Tuning a helical minibinder against a HIT domain-containing protein

The target is a HIT (histidine triad) domain-containing protein, possibly just one domain of it. The site is mostly loops, mixing exposed aromatics and leucines with acidic and other polar side chains.

Target sequence: MECLGCKLANEEEIIYKVYEDDYVTCFLDHAPFYTGHTLIVPKQHVVEVDELDDCVAKAIMDASKVIAKAIKLLYKPDGITIYQNGGIFNELTHYHMHVVPRYKERSFAEFYTVQPGEQQNHNFEETKNLLKEAIEKIIHSEKV

Starting binder, 72 residues: GRRETPAERREFRARLRELRREYAELAPGLSDVDRSQLEFALMQAHEVVQWGTAAKARRALREMRERLDRFR

Predicted complex (target, then binder):
Amino acid sequence: MECLGCKLANEEEIIYKVYEDDYVTCFLDHAPFYTGHTLIVPKQHVVEVDELDDCVAKAIMDASKVIAKAIKLLYKPDGITIYQNGGIFNELTHYHMHVVPRYKERSFAEFYTVQPGEQQNHNFEETKNLLKEAIEKIIHSEKV
Amino acid sequence: GRRETPAERREFRARLRELRREYAELAPGLSDVDRSQLEFALMQAHEVVQWGTAAKARRALREMRERLDRFR
Repeated sequence: MECLGCKLANEEEIIYKVYEDDYVTCFLDHAPFYTGHTLIVPKQHVVEVDELDDCVAKAIMDASKVIAKAIKLLYKPDGITIYQNGGIFNELTHYHMHVVPRYKERSFAEFYTVQPGEQQNHNFEETKNLLKEAIEKIIHSEKV
Repeated sequence: GRRETPAERREFRARLRELRREYAELAPGLSDVDRSQLEFALMQAHEVVQWGTAAKARRALREMRERLDRFR
């Protein structure tokens, strides 16, 4: 069965990739709650959190730490919400972790009152580049 | 079920964005419980709009509209 999650994680679909390693691909959510909202998707087909192999689970958590640090560096959120949906609520039918910046004076929904179309595409490319750069800095500094 | 056309995708994302904006206007006046419940509903509507079938997305957006309208 052809899985959309597998295609996204293995770049058989167009994504705004910000990070990857041997086990995961991380890319921007297409309808983000806030700028920097990122998905972490394993390259292997797996659906539920309790089905993750230990090495994949570790890679997902390690990626979430780097992404959270990059979001904090760039956007100075009041907090980070991390979640995954399971069962009938996992519409992708492939495990994906959301990493979402949060702001005290704003709801999840406030960010995207911009004009549809051209600004959204421009913002995604710019956001991708900023996050990639921040992640590279973080990884480099932690190798010391 | 059938995935959305490109035109439907634009429509669904625009409708989700409008629902988020309307929630943001309501949120300061809501109880903590109502905010939490509506935010979970918006999270699920987002999931369905991104990955679900066109029929599911239309239903999710309609249901989210109905939830928000109860607080107006």

Nothing here has been assayed: structures and binding effects alike are model predictions. Each candidate changes the baseline, meaning the best binder so far.

1. A27Q+Q44L+W51V. A27 on helix 1 has no steady contact. On helix 2, Q44 rests on target F89, and W51 on target L4, L8, E91 and L92. Compared with the baseline, these changes produce looser predicted binding. No reliable pose emerges, but valine may be too small to cover the leucines.

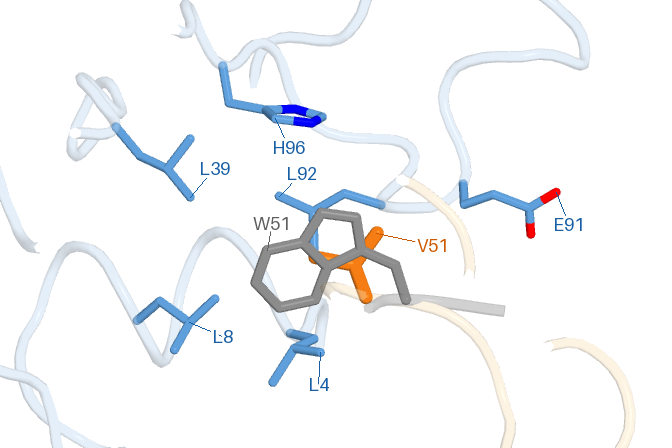
W51V near target L4, L8, E91 and L92, with the old side chain gray, the new one orange and target residues blue. These views use one predicted model apiece and draw its polar contacts as dashes; the text goes by what most predictions agree on, which may be fewer bonds.

2. P28L+M43I. P28 on helix 1 has no regular partner, while M43 on helix 2 meets target F33, Y83 and F108. The pair probably leaves the binder holding more tightly, the model says, and becomes the baseline. L28 grazes target R106, and I43 keeps F33 and Y83. The less flexible isoleucine may suit those rings, though either change could be responsible.

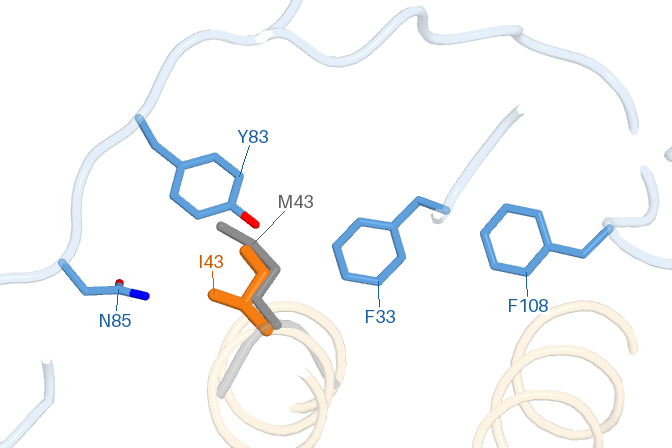
M43I with target F33, Y83 and F108.

3. R20Q+E47D. R20 on helix 1 lies against target F33 and hydrogen-bonds to the A31 and P32 backbone. E47 on helix 2 bonds to target H96 and the E91 backbone. Our model estimates that the pair diminishes binding. D47 keeps its partners, whereas Q20 retains only F33, so the lost backbone bonds are a plausible cause.

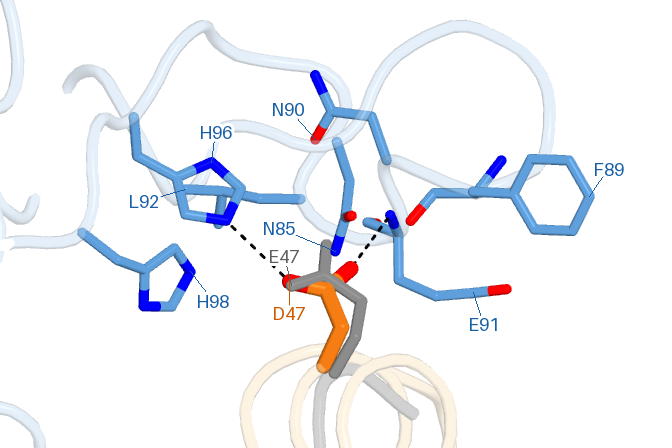
E47D with target N85, E91 and H96.

4. L28V+E39N+E47N. L28 brushes target R106, E39 on helix 2 salt-bridges target R102, and E47 bonds to target E91 and H96. Note on this trio: predicted binding goes down sharply. The complex cannot be placed with confidence. Neutralizing both carboxylates may weaken the polar anchoring of helix 2.

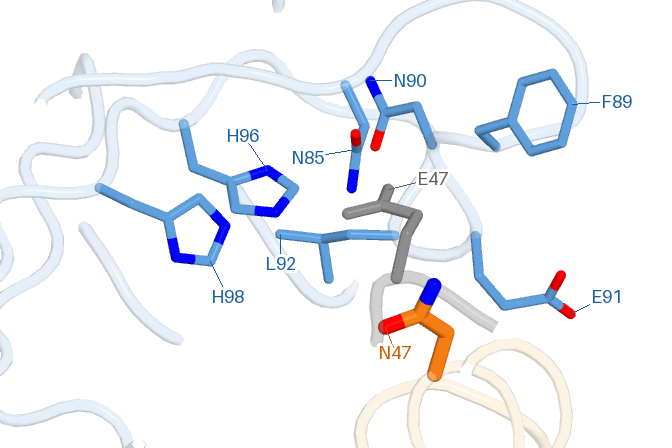
E47N beside target N85, E91 and H96.

5. I43F+Q44E+H46R. Along helix 2, I43 touches target F33 and Y83, and Q44 target F89. H46 sits against target F33 and hydrogen-bonds to D29 and the A31 backbone. For target binding, the computed result is a large loss relative to the baseline. With no dependable pose, crowding by two larger side chains is only a guess.

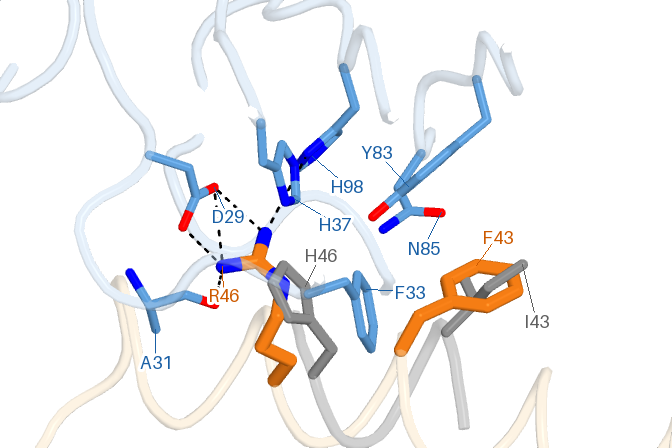
H46R and I43F with target D29, A31, F33 and Y83.

6. R20F+W51A. R20 bonds to the target backbone at A31 and P32, and W51 covers the target's leucine patch. Against the baseline, the pair gives looser modelled binding. F20 touches target F33, but its ring cannot make those bonds. A51 keeps target E91 and L92 while losing L4 and L8. Both losses could contribute.

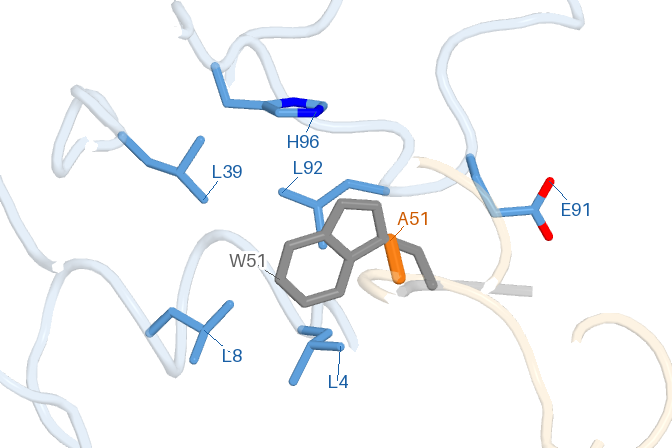
W51A with target L4, L8, E91 and L92.

7. R3A+A24I+L42M. R3 in a loop, A24 on helix 1 and L42 on helix 2 just skim target L4, S107 and F33, respectively. By prediction, the binder probably holds about as tightly, so the baseline stays. A3 and I24 have no steady partners, and M42 settles onto F33. Binder R20 trades its backbone bonds for target Y34, and binder R35 salt-bridges target E105. Gains and losses may cancel.

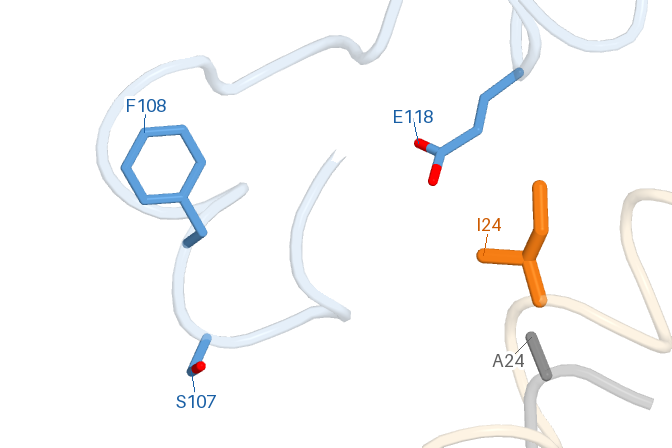
A24I with target S107, F108 and E118.

8. H46N+E47F+W51I. H46 bonds to target D29 and A31, E47 bonds to target E91 and H96, and W51 lies on the leucines. Our model estimates greatly diminished binding. It finds no trustworthy pose, perhaps because helix 2 gives up polar and hydrophobic anchors together.

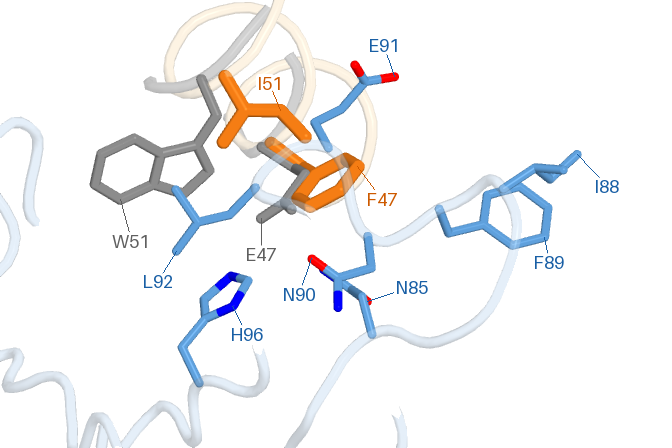
E47F and W51I laid onto the earlier design's pose, near target N85, E91, L92 and H96.

9. L16F+R21L. On helix 1, L16 and R21 only graze target A31 and A109, respectively. Note on this pair: predicted binding goes up, and both changes carry forward. F16 meets target F33 and L21 meets target Q120. Binder R20 now bonds to the F33 backbone, and binder L28 reaches target S107. Added aromatic and aliphatic contact likely helps, though the shares cannot be separated.

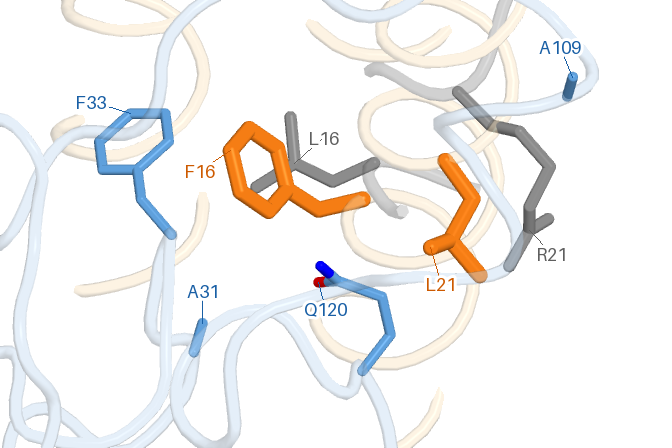
R21L and L16F with target A31, F33, A109 and Q120.

10. L21R+L28E. L21 touches target Q120, and L28 lies along target E105, R106 and S107. In computed binding, the result is a loss relative to the baseline. R21 has no lasting contact and E28 hardly reaches R106, suggesting that leucines fit these surfaces better than charged groups that prefer water.

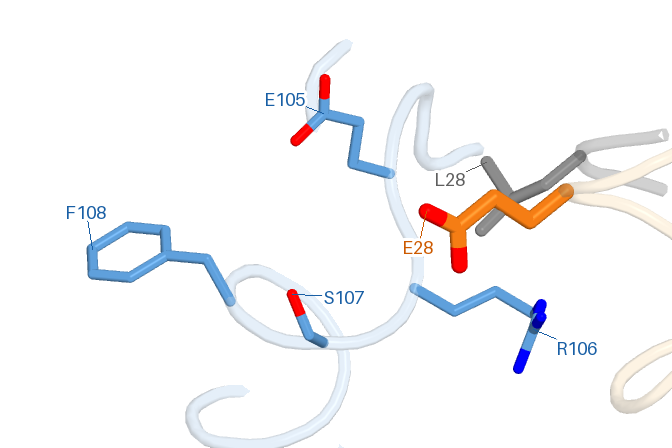
L28E with target E105, R106 and S107.

11. R20Q+L28V+H46R. R20 bonds to target F33 and Q120, L28 spans target E105 to S107, and H46 bonds to target D29 and A31. These changes produce much looser predicted binding than the baseline. Q20 loses Q120 and V28 barely reaches its loop, while R46 salt-bridges D29 and adds target H37. Shortened side chains or an awkwardly fitting arginine may outweigh the new charge pair.

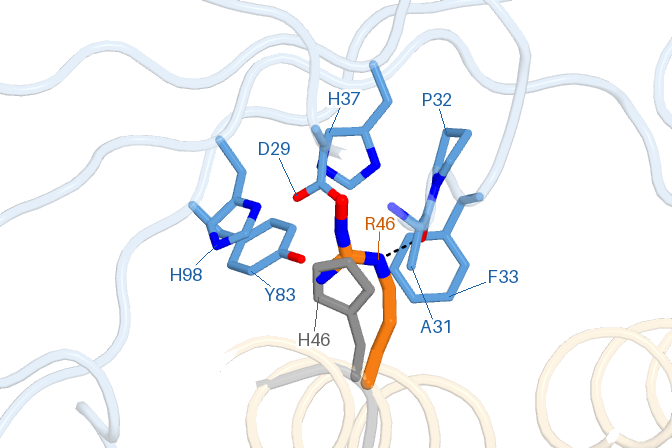
H46R with target D29, A31, F33 and H37.

12. L28D+W51L. L28 follows the same target loop, and W51 contacts target L4, L8, L39, E91 and L92. The modelled binder probably holds far less tightly. D28 only skims the loop. L51 touches target E91, L92 and H96 but loses L4, L8 and L39, suggesting that hydrophobicity without the indole's reach is insufficient.

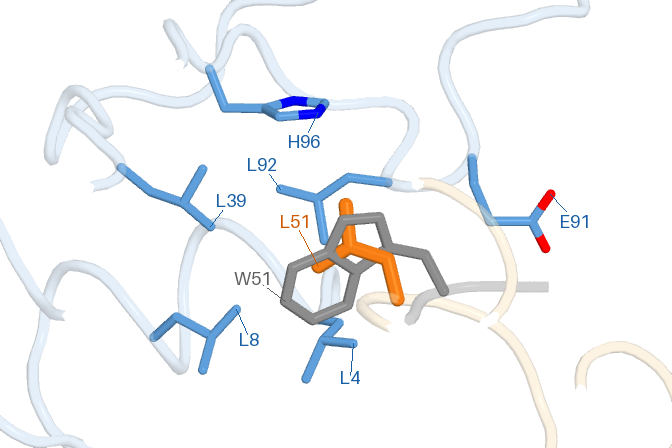
W51L with target L4, L8, L39 and L92.

13. E4P+E25R+S36G. These positions, in a loop, helix 1 and helix 2 respectively, make no steady target contact. Our model estimates that the trio boosts binding, making it the baseline. R25 lies against target F108, possibly a cation–aromatic interaction. P4 and G36 still lack steady partners, so contacts cannot explain any part they play.

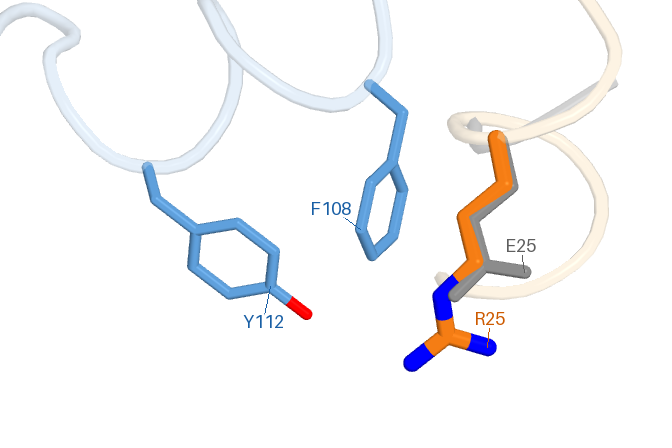
E25R with target F108 and Y112.

14. R13Q+L28P. R13 on helix 1 touches target H30 and A31, and L28 touches target R106 and S107. Note on these changes: expected binding goes down. Q13 keeps both partners, while P28 merely brushes target E105 and R106. Reduced loop contact is the likelier cause, though the lost charge could matter.

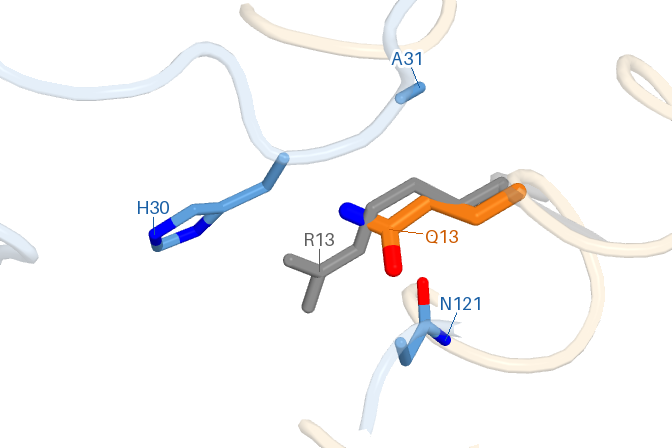
R13Q with target H30, A31 and N121.

15. L21H+E47A. L21 rests on target Q120, and E47 hydrogen-bonds to target N85, H96 and the E91 backbone. The predicted result for binding is a large loss against the baseline. H21 keeps Q120, but alanine's methyl makes none of those bonds, which points toward position 47.

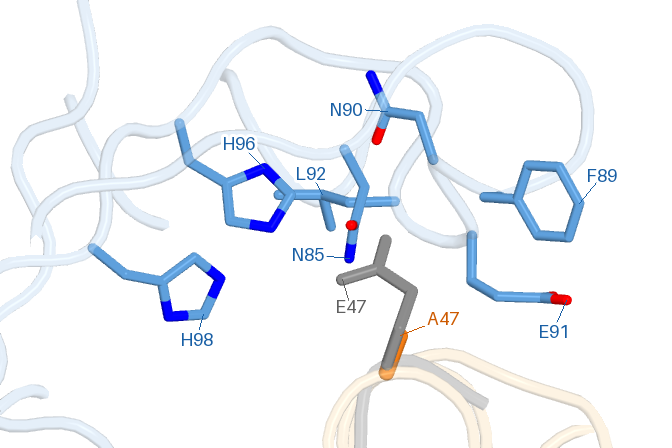
E47A with target N85, E91 and H96.

16. E47R+V48H. E47 holds that same network, and its neighbor V48 touches target E91. Compared with the baseline, the pair produces much looser computed binding. R47 meets target F89 and salt-bridges E91, to which H48 also bonds. These apparently cannot replace glutamate's bonds to N85, H96 and the backbone.

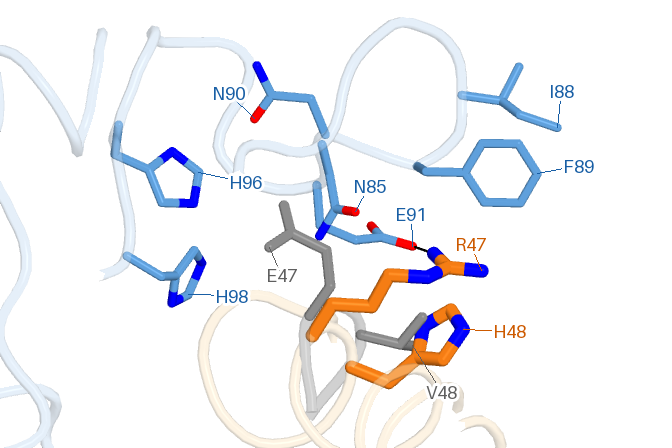
E47R and V48H with target N85, F89, E91 and H96.

The best design is candidate 13, carrying E4P+L16F+R21L+E25R+P28L+S36G+M43I. It is predicted to bind far better than the start, with a confidently modelled interface.

Final sequence: GRRPTPAERREFRARFRELRLEYARLALGLSDVDRGQLEFALIQAHEVVQWGTAAKARRALREMRERLDRFR

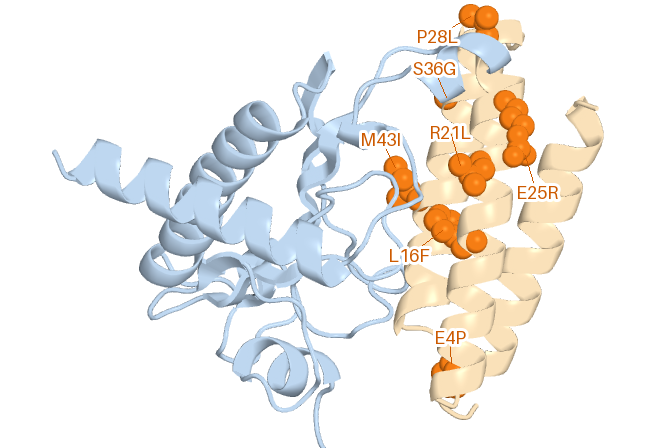
The final complex, target pale blue and binder pale orange, with side chains that differ from the start as orange spheres.

The predictions favor keeping the core of binder helix 2: glutamate at 47 for target N85, E91 and H96, tryptophan at 51 for the leucine patch, and histidine at 46 for target D29 and A31. Alongside them, binder E39 pairs with target R102, and binder I43 fits target F33 and Y83.

On helix 1, they favor an aromatic at 16 and arginine at 20 for target F33, leucine at 21 for target Q120, arginine at 25 for target F108, and leucine at 28 for target R106 and S107. They disfavor shrinking 51, replacing 46 or 47 even to gain a salt bridge, and short or acidic side chains at 28. Every candidate combines changes, so each single-position preference remains an inference.